# Nanobody design against a DUF7344 domain-containing protein

Target, a DUF7344 domain-containing protein from Haloarculaceae: MLSNQRRRVALVTLSDASTPLDLETCAELIAERESGVDATDESVRNRVAATLHHVHFPKLSEFGMIDYDADANRVESVAD

Starting nanobody, numbered sequentially along the chain: EVQLVESGGGLVQPGGSLRLSCAASGGLSSTDIVGWFRQAPGKEREFVAAIRLGLGITAYADSVKGRFTISADNSKNTAYLQMNSLKPEDTAVYYCAKDNDYDSNDWGQGTLVTVSS

Predicted structure:
Amino acid sequence: MLSNQRRRVALVTLSDASTPLDLETCAELIAERESGVDATDESVRNRVAATLHHVHFPKLSEFGMIDYDADANRVESVAD
Amino acid sequence: EVQLVESGGGLVQPGGSLRLSCAASGGLSSTDIVGWFRQAPGKEREFVAAIRLGLGITAYADSVKGRFTISADNSKNTAYLQMNSLKPEDTAVYYCAKDNDYDSNDWGQGTLVTVSS
């Protein structure tokens, strides 16, 4: 599974949501939209959250697509 | 492997305009994020602008908002940075970058922009 696939789903999902959003809510919403992911499984949601926190949100923030507060585990805003 | 080639840099007087181009040899997809970064002598590389192609979402650094406009032409696999009202502090090497499927970015070689009277 390519890491960018989750990033693609993440930006679309966040664009439809009201900010701010905490990381746990982001992981739930994103997992619900991913093909082949069991969003009802807590361990799956936790792994999604970990990749968002360590990989995808930093990359999206680098390109100015989101404002992610890593200390607060919160997406503050999304580019439009 | 994607190769990014920047063009359009040069010498311009303060208040002038330039348009930078970034041609992607491997093509651009509607899910790509393409951006511009710049590096002045002795400084770290900094974000300038980016676009998510299919969504048309754009972002700009505060220092360039209102003066720079990012765009793309999917039929030409090319992103553009229109730079208006240029200032001496905009002098830098400008790099095109693309988000890829790994944790790194694809980077161009850079094009020099010098704003000087």

All structures and binding changes here are computed rather than measured, and reflect how a structure prediction model rates each variant's interface.

Trial 1. The nanobody changes Asp99Val and Ser104Glu, both in CDR3, are predicted to impair binding severely. In the starting design, Asp99 forms a salt bridge with target Arg7 and rests against target Lys59 and Phe63, while Ser104 makes a backbone hydrogen bond to that lysine. Valine cannot pair with arginine, and glutamate adds length and charge. The model cannot place the variant reliably, so either change could be responsible.

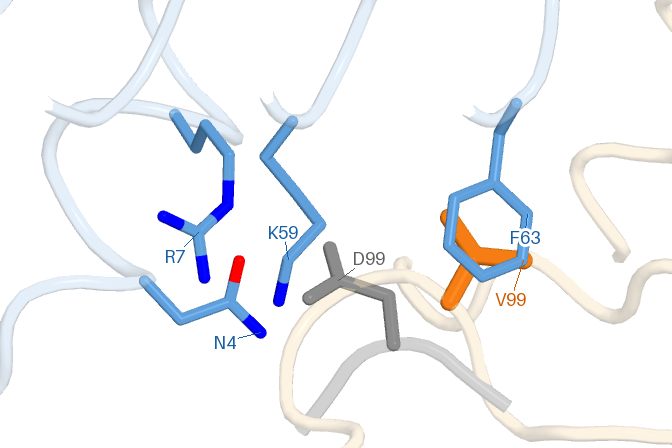
Asp99Val laid onto the starting pose near target Asn4, Arg7, Lys59 and Phe63, with the old side chain gray, the new one orange and target residues blue. These views use one predicted model apiece and draw its polar contacts as dashes; a bond that most other predictions lack is treated as absent in the text.

Trial 2. With Asn100Ala and Asn105Ser in CDR3, the nanobody is much less likely to bind, by the model. Asn100 makes a backbone hydrogen bond to target Arg7. Asn105 hydrogen-bonds to target Lys59 and Glu62 and lies against Phe63. Serine may be too short to do the same, but no dependable pose emerges to show this.

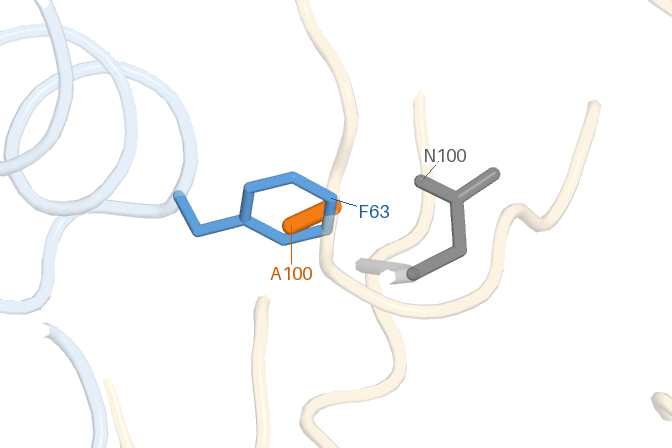
Asn100Ala laid onto the starting pose near target Phe63.

Trial 3. The CDR3 pair Ala97Phe and Ser104Gln is expected to give a far weaker binder. The small Ala97 already touches target Phe63, so a second aromatic ring may crowd that spot. Glutamine also lengthens the residue beside target Lys59. The variant's placement is too uncertain to separate the effects.

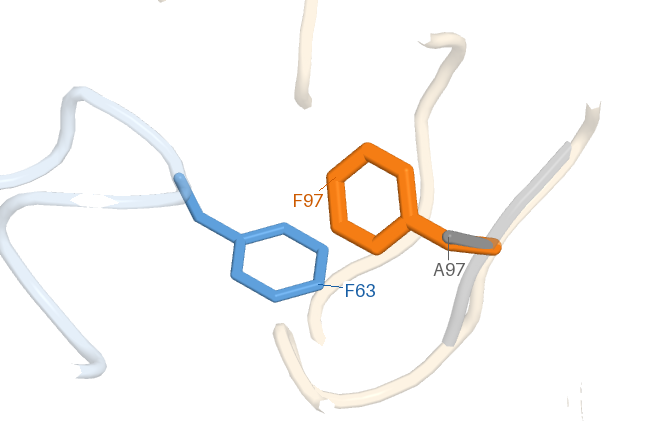
Ala97Phe laid onto the starting pose near target Phe63.

Trial 4. Combining Gly35Asp in CDR1 with Asp103Pro in CDR3 is predicted to make binding much worse. Gly35 grazes target Phe63, and Asp103 only brushes target Val55 and Lys59. The model settles on no clear complex. Plausibly, aspartate buries a charge against the ring, or proline restricts the shape of CDR3.

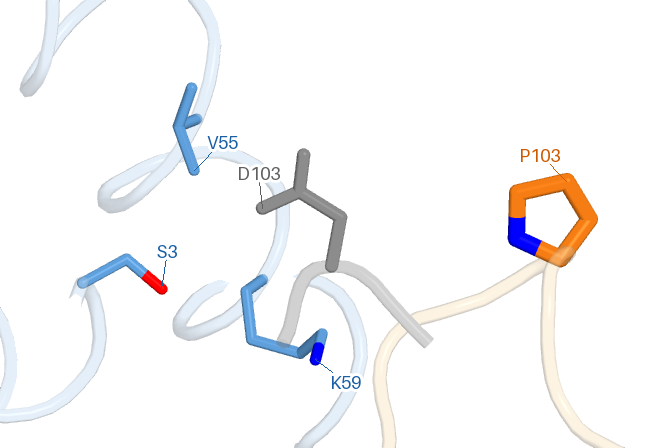
Asp103Pro laid onto the starting pose near target Ser3, Val55 and Lys59.

Trial 5. Ile33Val and Gly35Glu, both in CDR1, sharply impair predicted binding. Ile33 sits against target Phe63 and Met65. Valine shortens that hydrophobic side chain, while glutamate puts bulk and charge beside the same ring. Both could spoil the fit, though the pose is too doubtful to tell.

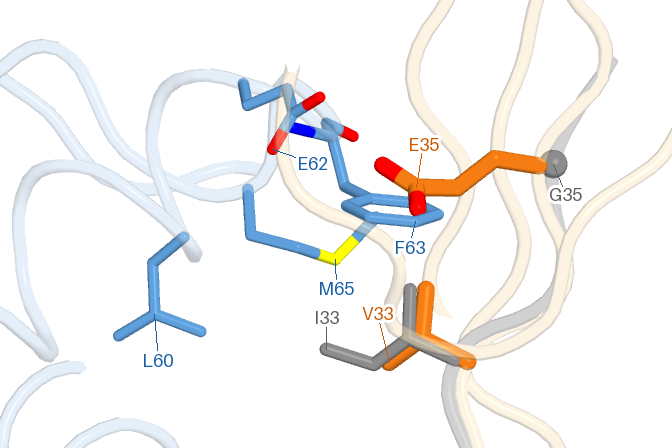
Ile33Val and Gly35Glu laid onto the starting pose near target Leu60, Glu62, Phe63 and Met65.

Trial 6. A variant with Asp101Ser and Asp103Gln in CDR3 is far less likely to bind, by the model. Asp101 contacts target Leu2 and Asn4 and makes a backbone hydrogen bond to Ser3. The changes remove negative charge from a loop facing target Arg7 and Lys59, which may weaken attraction. No reliable pose results, and the old contacts alone do not explain so large a loss.

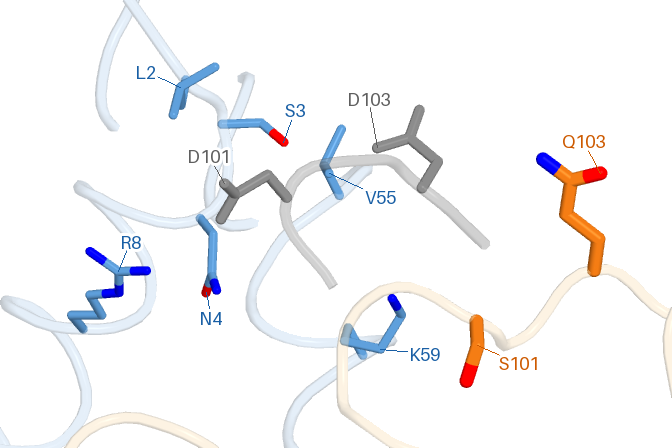
Asp101Ser and Asp103Gln laid onto the starting pose near target Leu2, Ser3, Asn4, Arg8, Val55 and Lys59.

Trial 7. Pairing Gly35Asp with Ser104Glu is expected to make a much weaker binder. The new acids fall beside target Phe63 and Lys59, respectively, and the model finds no convincing arrangement. Glutamate next to lysine might look attractive, but any such benefit does not rescue this pair.

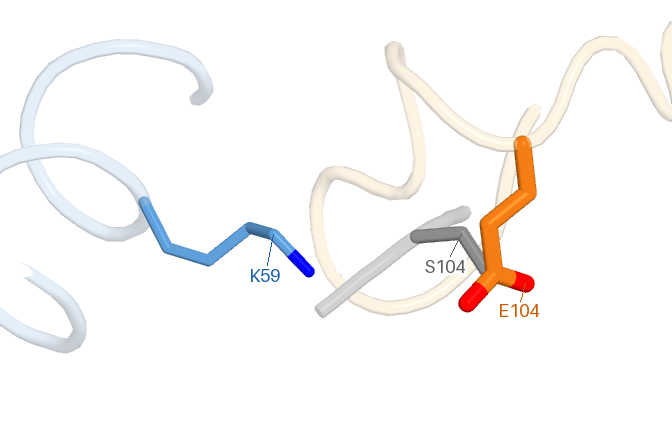
Ser104Glu laid onto the starting pose near target Lys59.

Trial 8. With Gly35Arg and Asp99Asn, the nanobody is predicted to bind far worse. Asparagine keeps the shape of Asp99 but lacks the charge that pairs with target Arg7, and the variant has no trustworthy pose. Both acidic and basic replacements for Gly35 have now accompanied large losses, suggesting little room or tolerance for charge beside target Phe63.

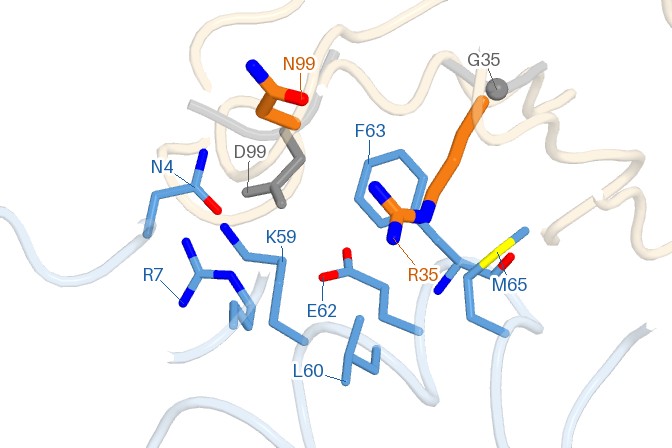
Asp99Asn and Gly35Arg laid onto the starting pose near target Asn4, Arg7, Lys59, Leu60, Glu62, Phe63 and Met65.

Trial 9. Arg52Phe in CDR2 and Asp101Glu in CDR3 are predicted to improve binding greatly, and this variant becomes the running best. Where Arg52 rests on target Leu11, Phe52 spreads across Arg7, Arg8, Leu11 and Met65. Nanobody Leu55 also gains contact with target Leu11. The ring probably suits the nonpolar side chains and arginine stems here, and it removes a positive charge from a positive patch. Glu101 loses the backbone bond to target Ser3 and only skims the target's N-terminal region. The contacts thus point to Phe52, although neither change is tested alone.

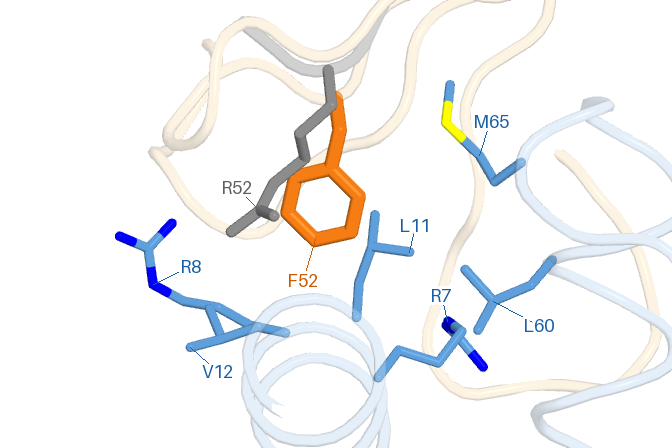
Arg52Phe near target Arg7, Arg8, Leu11, Val12, Leu60 and Met65.

Trial 10. Adding Ala97Ile and Asp103Met in CDR3 is predicted to impair binding relative to the running best. Ile97 still touches target Phe63, and Met103 settles against target Val55. Elsewhere, Phe52 reaches target Leu60 and Asn100 gains hydrogen bonding to target Lys59. These added contacts do not explain the decline, which may come from crowding at position 97 or the lost charge at 103.

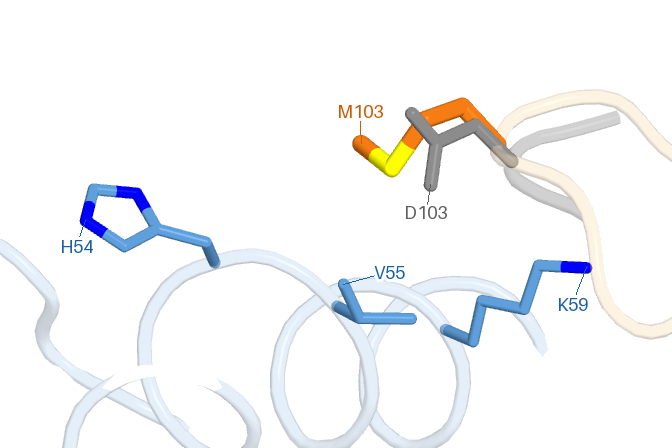
Asp103Met near target His54, Val55 and Lys59.

Trial 11. Leu55Trp in CDR2 with Asn100Gln in CDR3 leaves the nanobody much less likely to bind, by the model. Leu55 lies on target Leu11 and Val12, whereas tryptophan keeps Val12 but trades Leu11 for Arg8. Gln100 loses the backbone bond to target Arg7. The large ring may fit this helix surface less well than leucine does.

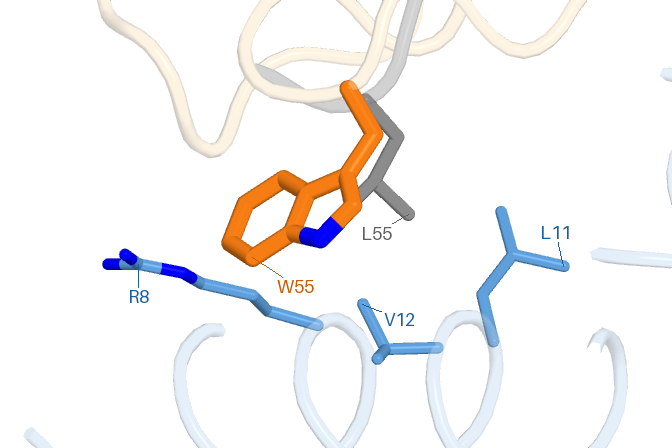
Leu55Trp near target Arg8, Leu11 and Val12.

Trial 12. Asp32Asn in CDR1 and Ala50Arg in CDR2 are expected to yield a far weaker binder. Asp32 has only glancing contact with target Asn4, but Ala50 sits directly against target Phe63. A long, charged arginine seems the likelier problem in that nonpolar spot, though the predicted pose is too uncertain to confirm it.

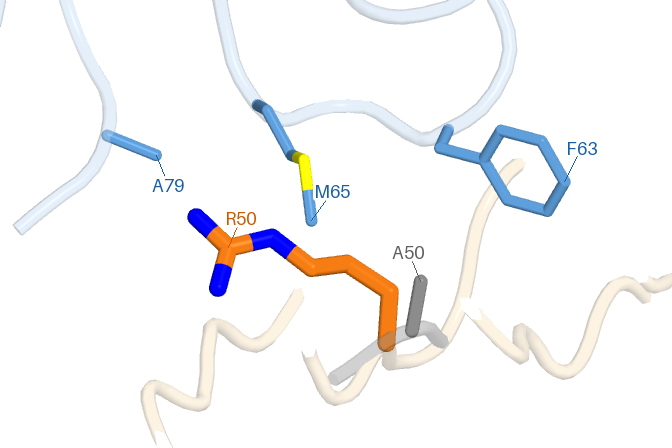
Ala50Arg near target Phe63, Met65 and Ala79.

Trial 13. Asp99Gly with Asn100Gln leaves predicted binding about unchanged, and the running best stays. Gly99 gives up the salt bridge to target Arg7, and Gln100 only brushes target Arg7 and Lys59. Meanwhile, Glu101 gains a hydrogen bond to target Ser3 and a backbone bond to Arg7, perhaps compensating as the more flexible loop adjusts. The salt bridge is therefore dispensable in this setting. Tolerance of Gln100 here also casts suspicion on Leu55Trp in trial 11.

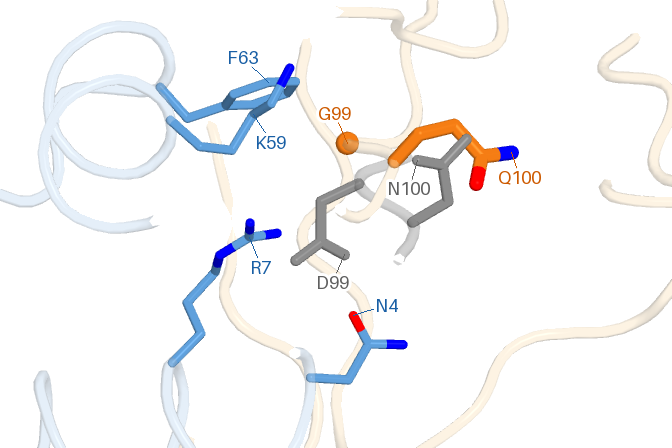
Asp99Gly and Asn100Gln near target Asn4, Arg7, Lys59 and Phe63.

Trial 14. With Asp99Glu and Asn105Asp, the nanobody is predicted to bind worse than the running best. Glu99 keeps the salt bridge to target Arg7. Asp105 gains one with target Lys59, but also brings negative charge close to target Glu62, a hydrogen-bond partner of the original asparagine. Leu55 loses contact with target Leu11, and Ser104 loses its backbone bond to target Lys59. Repulsion and these losses may outweigh the new ion pair.

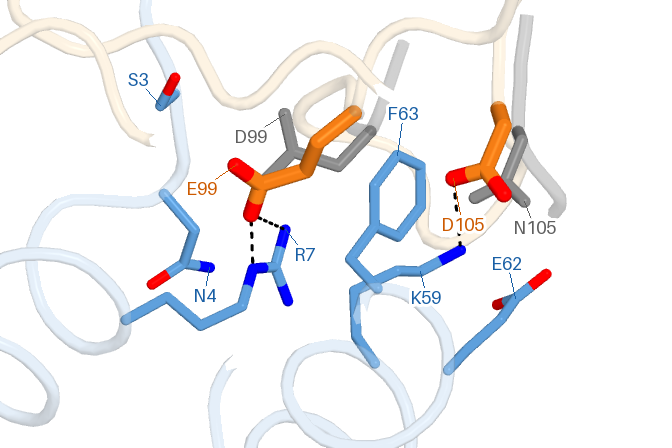
Asp99Glu and Asn105Asp near target Ser3, Asn4, Arg7, Lys59, Glu62 and Phe63.

Trial 15. Ile33Val in CDR1 and Tyr102Ile in CDR3 make binding far less likely, by the model. Tyr102 barely reaches target Lys59, while Ile33 covers target Phe63 and Met65. This second large loss involving Val33 suggests that isoleucine's extra reach matters. However, the variant cannot be placed with confidence, and the tyrosine might also support the loop's shape.

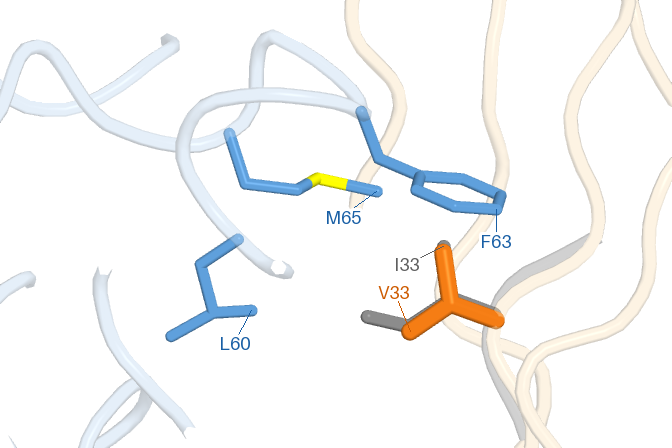
Ile33Val near target Leu60, Phe63 and Met65.

Trial 16. Thr31Asp in CDR1 and Ser104Thr in CDR3 are expected to give a stronger binder, which becomes the running best. Thr31 rests against target Asn4 and Arg8. Aspartate keeps those contacts, adds target Gln5 and forms a salt bridge with Arg8. Thr104, still small and polar, preserves the backbone bond to target Lys59. The new charge pairing is the most visible reason for the gain, but threonine may contribute.

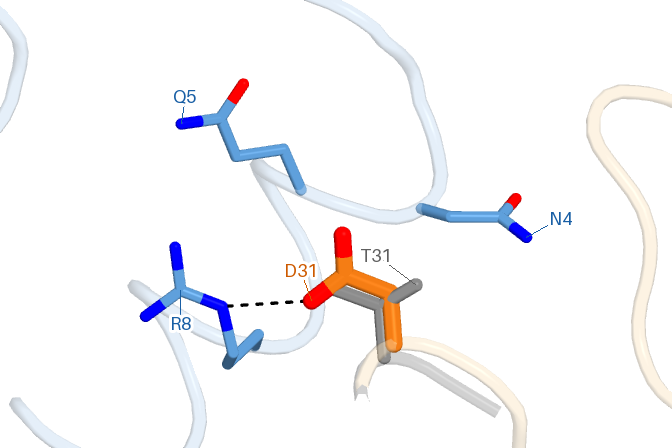
Thr31Asp near target Asn4, Gln5 and Arg8.

Trial 17. Gly35Arg and Phe52Leu are predicted to impair binding severely. Leucine offers less surface than the ring that spans target Arg7, Arg8, Leu11 and Met65, and arginine again introduces bulk and charge beside target Phe63. The model gives no credible pose. Since every variant replacing Gly35 fares this badly, the result says little about Leu52 itself.

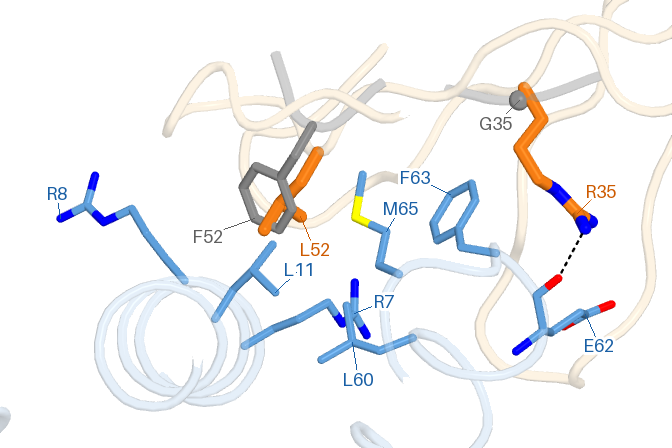
Phe52Leu and Gly35Arg near target Arg7, Arg8, Leu11, Leu60, Glu62, Phe63 and Met65.

The best design overall comes from trial 16 and carries Thr31Asp, Arg52Phe, Asp101Glu and Ser104Thr. It has a confidently modelled interface and is predicted to bind far better than the starting nanobody.

Final sequence: EVQLVESGGGLVQPGGSLRLSCAASGGLSSDDIVGWFRQAPGKEREFVAAIFLGLGITAYADSVKGRFTISADNSKNTAYLQMNSLKPEDTAVYYCAKDNEYDTNDWGQGTLVTVSS

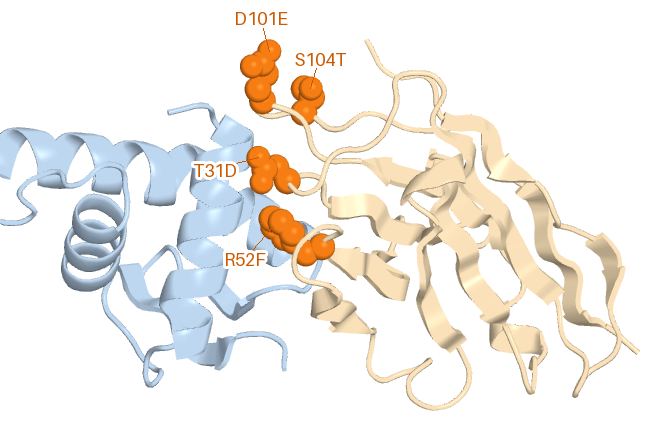
The whole final complex, with the target pale blue, the nanobody pale orange and the side chains that differ from the start as orange spheres.

The predictions favor a close, uncharged fit around target Phe63 and its neighbors Gly64 and Met65. Nanobody Ile33 and the framework residues Phe37 and Phe47 supply hydrophobic surface there, while Gly35, Ala50 and Ala97 leave room. On the target's N-terminal helix, they favor an aromatic ring at nanobody position 52, aliphatic Leu55 and Ile57 against target Leu11, and an acid at position 31 facing target Arg8.

In CDR3, the favored design has backbone hydrogen bonds to target Arg7 and Lys59, a small hydroxyl side chain at 104, and neutral Asn105 beside target Glu62. Asp99 pairs with target Arg7, though the loop can manage without that bridge.

The predictions argue against bulk or charge at nanobody positions 35 and 50, enlarging Ala97, shortening Ile33, tryptophan at 55, long side chains at 104 and an acid near target Glu62. Because every trial combines changes, these single-position preferences remain inferences.